The target was a DUF6415 family natural product biosynthesis protein from Streptomyces chartreusis.

Target sequence: MSTAHEDTDTHARGPAAMRATVSWFLDQRTLPRHETLKLWDQDLAGFLRQLIPAIEELAASLPPGDVSGRVASVAVGEARARLHEPEAAGLHGETERVKRLARSVVSLCDQHATLTALRMCLTCDKPIKSDEAPVP

Starting minibinder sequence: MKKLDKIVYKEAKKLLEEHKELSGEELRNIAEKYDKKLNDEQKDFLMQIIYFILMGRIEEAEKKFKEYVR

Predicted starting complex, target first:
């Protein structure tokens, strides 16, 4: 009985969970050790590489010129630029670089939530009796 | 490894057993609760356990715990 739902019981790493963990990282008062910073750098970069295409897909589902889609595109551009920043020479500089990645993760998580809510609102607020073009 | 006191061991074991019932906020607050009671090495260890749990990487948290206990 317990093993039959493994595909529904996998832990989720959705944008809300990412955002919470990354916000916790940004709130840390102590300077991380180098090994910890490398771990966070790798994970944050992975989060951005996961979020960017998801946001672009959501934005593509909106009307051209939609304000929310344009704001998301600016945030994606910034995140891509930060992914290409070179490693800093010292621990302080590297910490600031990784914090910039973290801020982009928070930003893209917020964009993802905004675009998801907008898409759901558009489909939810339109009680349509029939589709526009039910073509046989 | 030093004899890390029973507070760190007990808290890390509790986290690994109960993490699904804790919110992200509760997990984050555990690190702050011990901010003045633990040395830097002990705090770094506990933060790594909490980090892996927050990331949903429970097997890595368990591996880190086993390395600590030996």
């Amino acid at each position: 009985m317990s093993t039959a739902h493994e595909d529904t019981d996998t832990h989720a790493r959705g944008p809300a969970a990412m955002r919470a963990t990354v916000s916790w990282f940004l709130d840390q008062r102590t300077l991380p050790r180098h090994e910890t910073l490398k771990l966070w750098d790798q994970d944050l970069a992975g989060f951005l590489r996961q979020l960017i295409p998801a946001i672009e897909e959501l934005a593509a589902s909106l009307p051209p010129g939609d304000v929310s889609g344009r704001v998301a595109s600016v945030a994606v551009g910034e995140a891509r630029a930060r992914l290409h920043e070179p490693e800093a020479a010292g621990l302080h500089g590297e910490t600031e670089r990784v914090k910039r990645l973290a801020r982009s993760v928070v930003s893209l998580c917020d964009q993802h939530a905004t675009l998801t809510a907008l898409r759901m609102c558009l489909t939810c607020d339109k009680p349509i009796k029939s589709d526009e073009a039910p073509v046989p | 490894m030093k004899k890390l006191d029973k507070i760190v061991y007990k808290e890390a074991k509790k986290l690994l057993e109960e993490h699904k019932e804790l919110s992200g906020e509760e997990l984050r607050n555990i690190a702050e609760k011990y901010d003045k009671k633990l040395n830097d090495e002990q705090k770094d260890f506990l933060m790594q356990i909490i980090y892996f749990i927050l990331m949903g990487r429970i097997e890595e948290a368990e591996k880190k715990f086993k390395e600590y206990v030996r």

The structures and binding effects described here, though plausible, are predictions rather than measurements.

## Variant 1: Ala31 to Val

Editing Ala31 to Val gave a large predicted gain in binding. In the binder's second helix, alanine had made no consistent contact, whereas valine grazed target Gln28 and Thr30. Nearby, binder Arg28 gained a salt bridge to target Asp27 and a backbone hydrogen bond to target Gln28. With so little direct contact, the bulkier side chain may have helped by settling the helix against the target. This variant became the parent sequence.

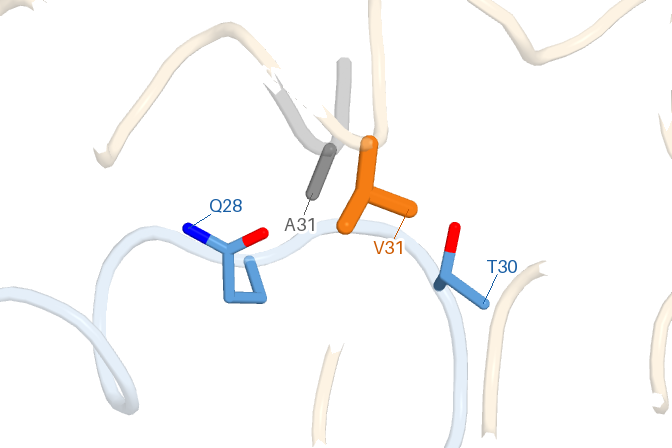
Ala31 to Val beside target Gln28 and Thr30, with the old binder laid onto the new pose (old side chain gray, new one orange, target residues blue). In every panel, a dashed line is a polar contact in that particular model; some don't hold up in repeat predictions, and the text doesn't count them.

## Variant 2: Met47 to Gln

Met47 to Gln was predicted to impair binding severely. From the binder's third helix, methionine had rested against target Trp24, Gln28, Thr30 and Trp40, of which glutamine kept only Trp24. Binder Tyr51 and Met55 also lost contact with target Thr21 and Met18, respectively. In this pose, a polar amide was probably a poor substitute for a flexible, hydrophobic side chain beside the tryptophans. The parent sequence was retained.

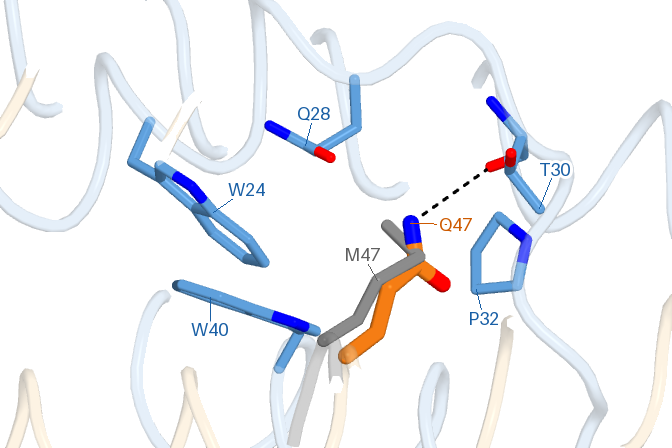
Met47 to Gln among target Trp24, Gln28, Thr30, Pro32 and Trp40.

## Variant 3: Tyr51 to Gly

Tyr51 to Gly was strongly disfavored by the calculation and was discarded. This third-helix tyrosine had lain against target Thr21, Trp24, Trp40 and Asp43, and hydrogen-bonded to Asp43. With glycine, the binder could not be placed reliably. Removing the ring likely emptied a central part of the interface, and glycine may also have loosened the helix.

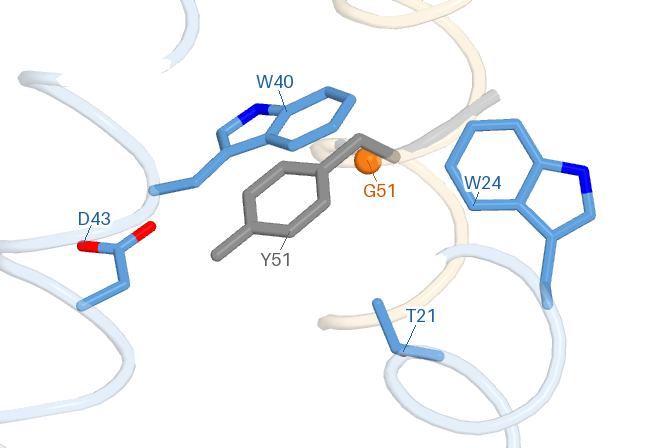
Tyr51 to Gly, laid onto the earlier pose, with target Thr21, Trp24, Trp40 and Asp43.

## Variant 4: Ile30 to Lys

With Ile30 to Lys, predicted affinity decreased sharply, and the edit was dropped. Neither side chain at this second-helix position consistently touched the target. Binder Arg28 gave up its bonds to target Asp27 and Gln28 for contact with Trp24, while binder Val31 and Tyr51 gained packing. These contacts did not clearly explain the loss, though a charge in place of isoleucine may have disturbed the binder's own fold.

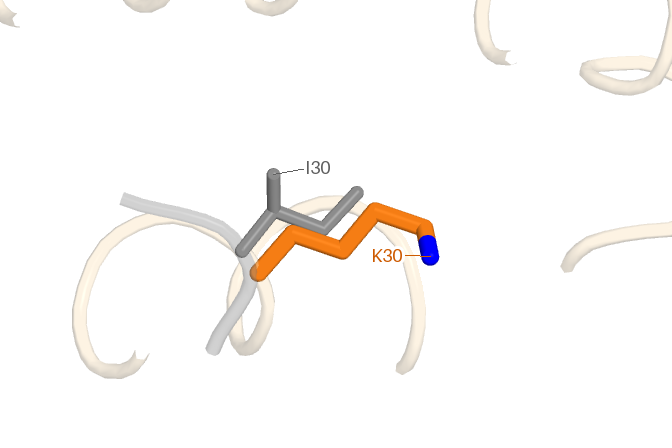
Ile30 to Lys, with the old binder laid onto the new pose and no target residue close enough to draw.

## Variant 5: Arg28 to Gln and Met47 to Gln

Together, Arg28 to Gln and Met47 to Gln were predicted to improve binding, and both entered the parent sequence. The binder shifted on the target. Its position 28 lost the salt bridge to target Asp27, instead hydrogen-bonding to the backbone of target Trp24 and resting against target Trp24 and Gln28. Binder Gln47 left methionine's site for target Pro32, Arg33 and Thr36, bonding to the Arg33 backbone. Binder Gly24 and Leu27 also engaged target Trp24, although some third-helix contacts were lost.

Only Arg28 to Gln separated this design from variant 2, so it had turned a large predicted loss into a gain. It was never tested with Met47 and no other edit, but the two amides plausibly supported the new pose together. An edit disfavored alone can thus belong to a favored combination.

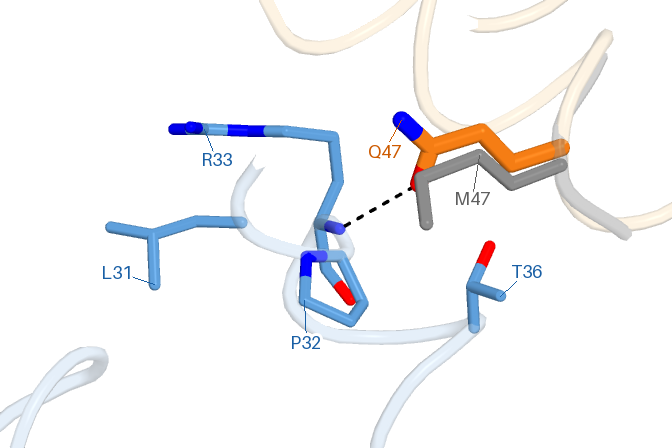
Met47 to Gln near target Leu31, Pro32, Arg33 and Thr36, with the old binder laid onto the new pose.

## Variant 6: Asp5 to Glu and Glu32 to Asp

Combining Asp5 to Glu with Glu32 to Asp produced a large predicted loss, and neither was kept. Binder Asp5, in the first helix, had made no lasting contact, while Glu32, in the second, had formed a salt bridge with target Arg29. The variant had no dependable pose. Aspartate's shorter reach might have compromised that bridge, but the effects of the two edits could not be separated.

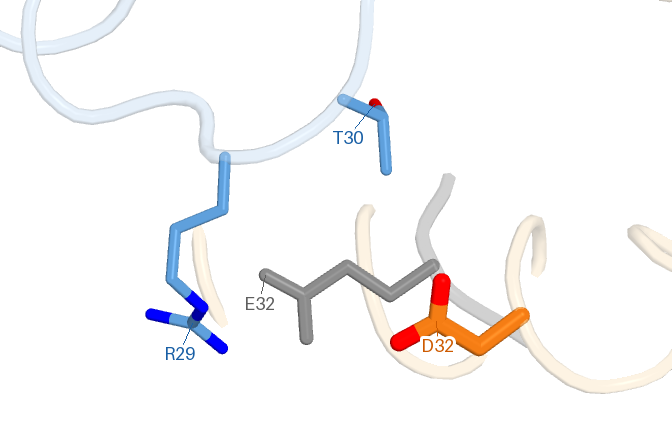
Glu32 to Asp, laid onto the earlier pose, with target Arg29 and Thr30.

## Variant 7: Gln28 to Met and Leu54 to Ala

Gln28 to Met with Leu54 to Ala was predicted to be deleterious, so the parent sequence stood. Methionine touched target Trp24, Asp27 and Gln28 but lacked the hydrogen bond to the Trp24 backbone. In the third helix, alanine kept leucine's contact with target Trp24 but fell short of Trp40. Binder Gln47 also lost its packing against target Arg33. Either the missing bond or the reduced hydrophobic cover could have contributed.

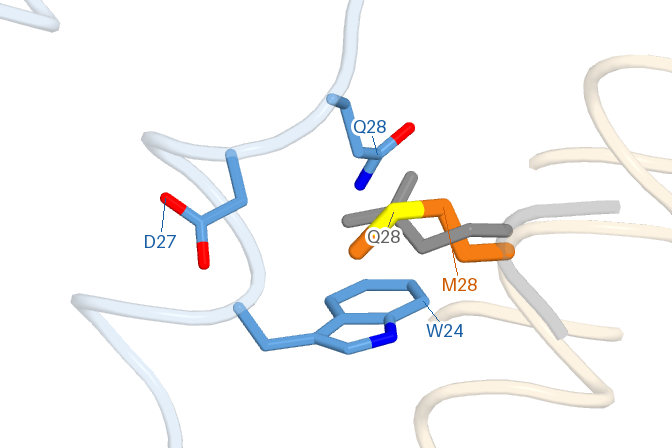
Gln28 to Met beside target Trp24, Asp27 and Gln28.

## Variant 8: Tyr51 to Ile

Tyr51 to Ile lowered predicted affinity greatly and was set aside. In the parent sequence, tyrosine lay against target Leu39, Trp40 and Asp43, with hydrogen bonds to Asp43 and the Leu39 backbone. Isoleucine left the binding arrangement uncertain. Hydrophobicity alone appeared insufficient here, since a short, branched side chain offers neither the flat ring nor its hydroxyl.

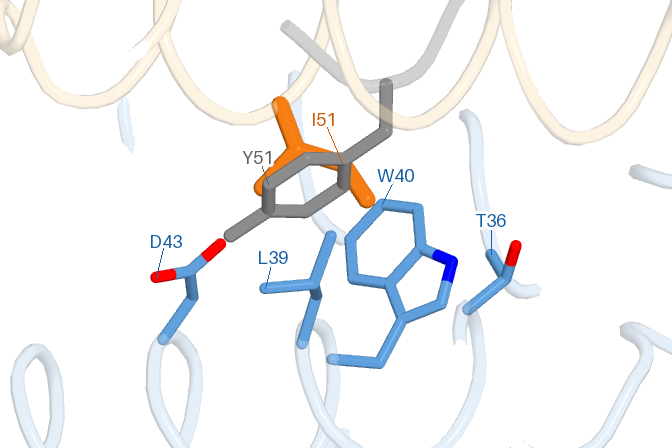
Tyr51 to Ile among target Thr36, Leu39, Trp40 and Asp43.

## Variant 9: Leu54 to Ile and Met55 to Val

The pair Leu54 to Ile and Met55 to Val was predicted to be neutral and was not adopted. Isoleucine preserved the contacts with target Trp24 and Trp40. Next along the third helix, valine kept target Trp40 but lost methionine's contacts with Arg13, Thr21, Asp43 and Phe47. Losing these at little apparent cost suggested that covering the tryptophans mattered more, although the edits could have offset each other.

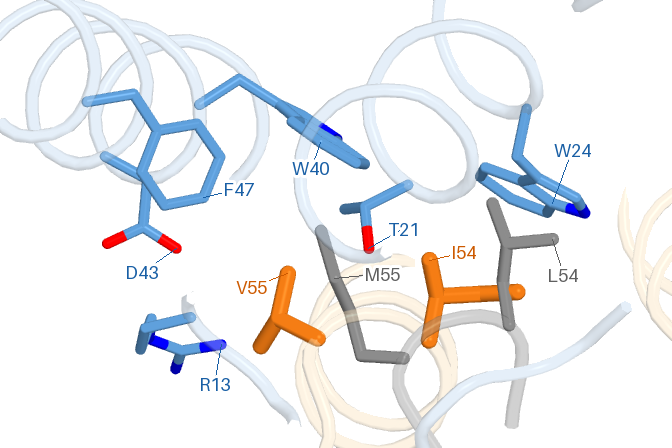
Leu54 to Ile and Met55 to Val with target Arg13, Thr21, Trp24, Trp40, Asp43 and Phe47.

## Variant 10: Lys43 to Arg and Leu54 to Met

Lys43 to Arg and Leu54 to Met, both in the third helix, were heavily disfavored by the calculation and were discarded. Binder position 43 moved from the like-charged target Arg33 to Thr30, while position 54 exchanged target Trp40 for Thr21. The pose changed, and binder Gly24, Leu27 and Gln28 lost interactions with target Trp24. A new salt bridge from binder Lys64 to target Glu35 apparently could not compensate.

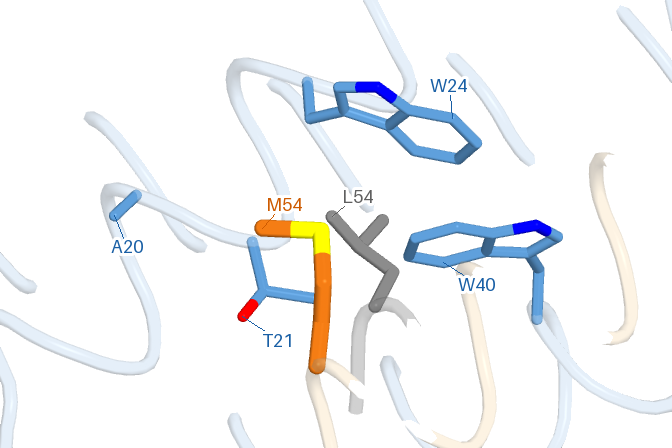
Leu54 to Met near target Ala20, Thr21, Trp24 and Trp40.

## Variant 11: Gln28 to His and Met55 to Phe

For Gln28 to His with Met55 to Phe, the predicted loss was large, leaving the parent sequence unchanged. Histidine leaned on target Asp27 and no longer bonded to the Trp24 backbone. Phenylalanine kept methionine's packing partners but lost the backbone hydrogen bond to target Arg13. The binder also moved, its Gly24 and Leu27 releasing target Trp24. That weaker hold was a plausible cause, though neither edit was isolated.

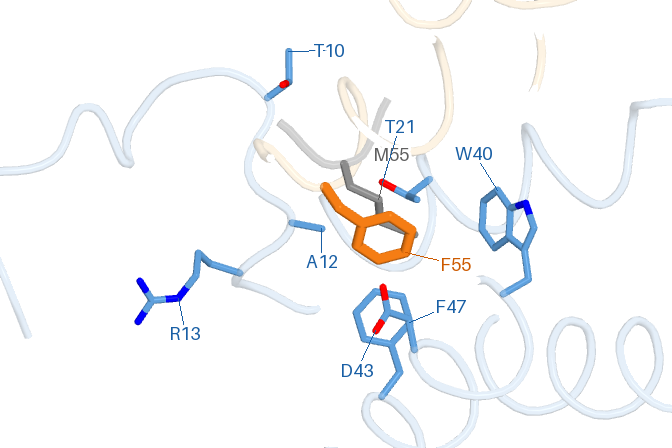
Met55 to Phe with target residues including Arg13, Thr21, Trp40, Asp43 and Phe47.

## Variant 12: Val31 to Glu

Val31 to Glu left predicted affinity about the same, and valine stayed. In the parent sequence, valine touched target Trp24. Glutamate instead hydrogen-bonded to target Gln28 and Thr30, and binder Gln47 gained a bond to the backbone of target Leu31. The new bonds may have merely balanced the lost packing and the cost of drawing a charged group partly out of water.

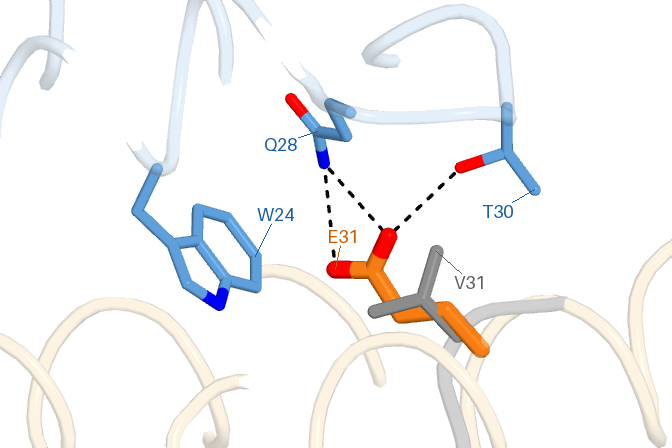
Val31 to Glu beside target Trp24, Gln28 and Thr30.

## Variant 13: Gln47 to Met and Gln48 to Met

Gln47 to Met plus Gln48 to Met was predicted to be highly deleterious and was not carried forward. Binder Met47 returned to target Trp24 and Trp40, giving up the bond to the Arg33 backbone. Its neighbor Met48 still touched target Thr36 but lost the hydrogen bond there, along with contacts to Glu35 and Leu39. The pose shifted, and second-helix interactions with target Trp24 disappeared, suggesting that one or both glutamines had helped align the binder.

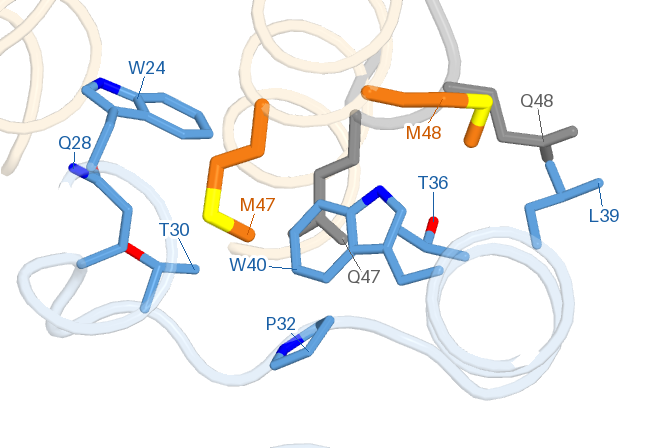
Gln47 to Met and Gln48 to Met with target Trp24, Gln28, Thr30, Pro32, Thr36, Leu39 and Trp40.

## Variant 14: Tyr51 to Trp and Leu54 to Tyr

After Tyr51 to Trp and Leu54 to Tyr, predicted affinity fell steeply, and both edits were dropped. Tryptophan still hydrogen-bonded to target Asp43, but not to the Leu39 backbone. Binder Tyr54 touched target Thr21 and Trp24 but lost Trp40. Elsewhere, binder Leu27 left target Trp24, and binder Glu32 lost its salt bridge to target Arg29. Larger rings a helical turn apart may have crowded the interface.

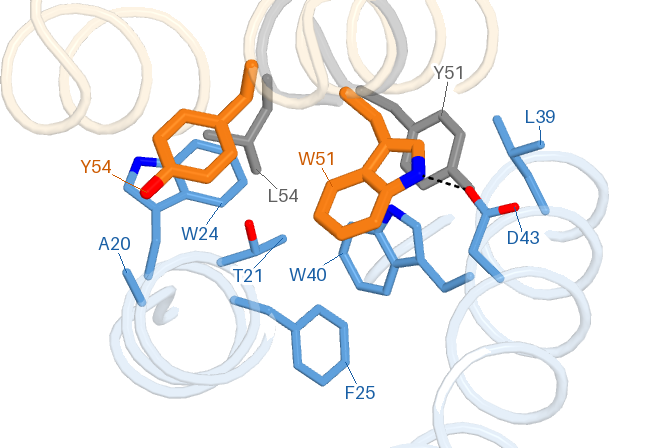
Tyr51 to Trp and Leu54 to Tyr with target residues including Thr21, Trp24, Leu39, Trp40 and Asp43.

## Variant 15: Gln28 to Lys

Gln28 to Lys was predicted to impair binding greatly, so glutamine remained. Lysine formed a salt bridge with target Asp27 in place of the bond to the Trp24 backbone. As the binder repositioned, its Gly24 lost target Trp24 and its Asp35 lost target Thr30. Together with variant 2, which paired Arg28 with Gln47, this suggested that a long, positive side chain here drew the binder out of the pose that suited Gln47.

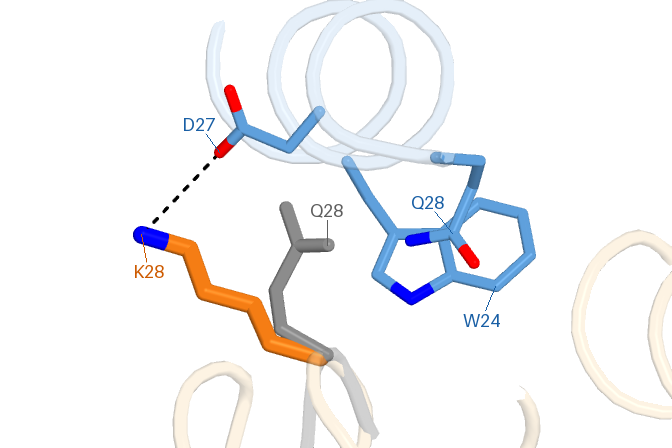
Gln28 to Lys near target Trp24, Asp27 and Gln28, with the old binder laid onto the new pose.

## Variant 16: Glu32 to Tyr and Gly56 to Asn

Glu32 to Tyr and Gly56 to Asn brought a large predicted loss and were rejected. No reliable complex emerged. Tyrosine could not reproduce glutamate's salt bridge with target Arg29. Binder Gly56 had only brushed target Arg13, but it sat in a loop that may have needed glycine's backbone freedom. Either edit could have been responsible.

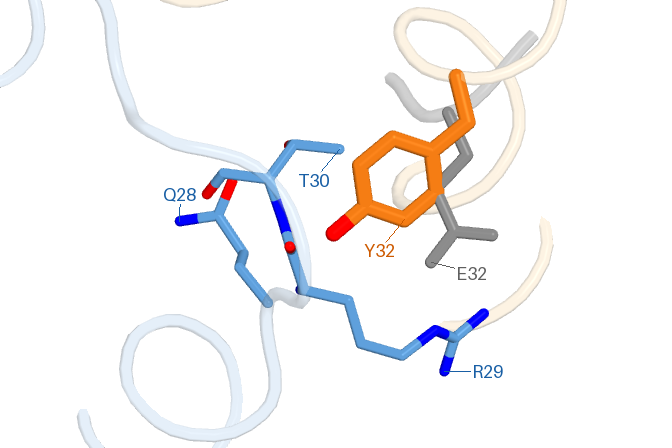
Glu32 to Tyr, laid onto the earlier pose, with target Gln28, Arg29 and Thr30.

## Variant 17: Gln28 to Ser and Glu59 to Asn

Gln28 to Ser with Glu59 to Asn was neither favored nor disfavored by the calculation, and the parent sequence was kept. Serine hydrogen-bonded to target Trp24 and Gln28, the residues glutamine had engaged. In the binder's fourth helix, position 59 lost only a glancing contact with target Glu6. A small, uncharged hydrogen-bonding side chain therefore seemed adequate at position 28, at least in this pairing.

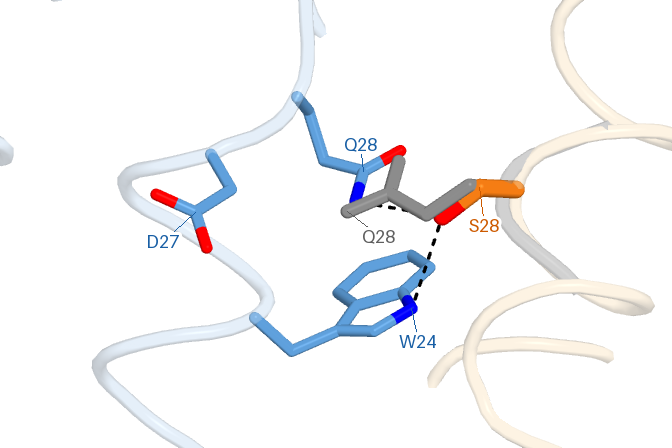
Gln28 to Ser beside target Trp24, Asp27 and Gln28.

## Variant 18: Gln28 to Leu and Asp40 to Asn

Pairing Gln28 to Leu with Asp40 to Asn was predicted to be strongly deleterious, and neither edit was retained. The binder's placement became uncertain. Leucine's side chain could not hydrogen-bond to the backbone of target Trp24, and asparagine removed the third-helix charge that had paired with target Arg33. Either missing polar link might have unsettled the complex.

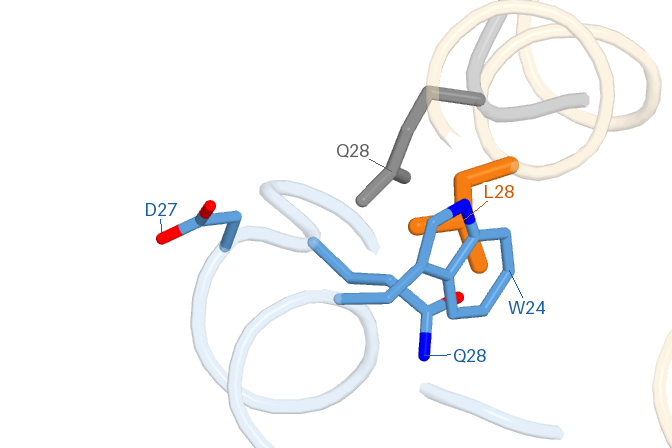
Gln28 to Leu, laid onto the earlier pose, with target Trp24, Asp27 and Gln28.

## Variant 19: Glu32 to Pro and Tyr51 to Glu

With Glu32 to Pro and Tyr51 to Glu, predicted affinity decreased greatly, and the parent sequence stood. No convincing pose was found. Proline removed the charge facing target Arg29 and may have distorted the second helix. Glutamate replaced the ring that had covered target Leu39 and Trp40 with a charge likely to repel target Asp43. Both were plausible causes.

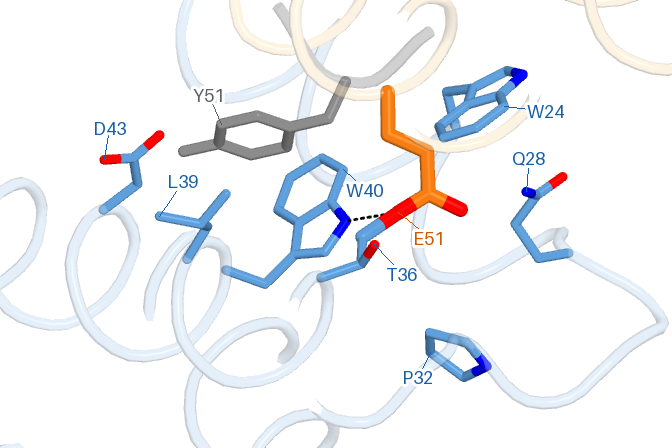
Tyr51 to Glu with target residues including Trp24, Thr36, Leu39, Trp40 and Asp43.

## The final design

Variant 5 was the best design overall. It carried Arg28 to Gln, Ala31 to Val and Met47 to Gln, with a confidently modelled interface and a large predicted gain over the start.

Final sequence: MKKLDKIVYKEAKKLLEEHKELSGEELQNIVEKYDKKLNDEQKDFLQQIIYFILMGRIEEAEKKFKEYVR

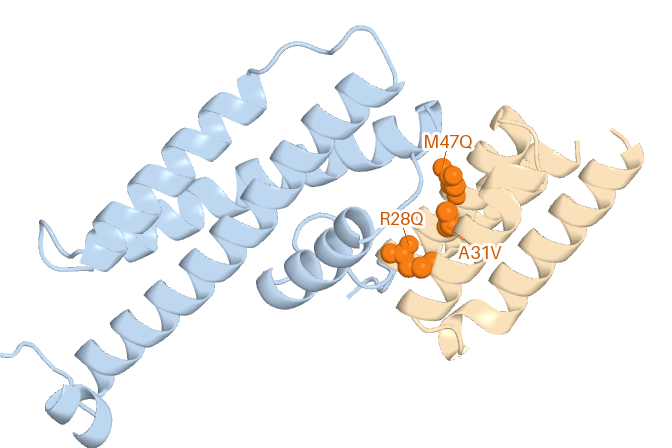
The whole final complex, with the target pale blue, the binder pale orange and side chains that differ from the start as orange spheres.

The predictions favored a binder that covered target Trp24, Leu39 and Trp40 with hydrophobic side chains from its second and third helices. Binder Tyr51 was the clearest requirement, combining ring packing with a hydrogen bond to target Asp43. Binder Leu27, Val31, Ile50 and Leu54 surrounded target Trp24. There was some latitude: glutamate was tolerated at binder position 31, as were isoleucine and valine together at 54 and 55.

Around that patch, the calculation favored uncharged hydrogen-bonding side chains on the binder: glutamine or possibly serine at 28, paired with glutamine at 47 to reach the backbone of target Arg33. Binder Asp44 and Gln48 engaged target Thr36, while acidic residues at binder positions 32 and 40 met target Arg29 and Arg33, though none of these was tested alone.

The predictions argued against replacing binder Tyr51, placing lysine at 28 or 30, or introducing Gln47 while Arg28 remained. Less directly, paired edits counted against larger rings at 51 and 54 and against nonpolar replacements for the interface glutamines. A new salt bridge was not favored when it came at the expense of the second helix's hold on target Trp24.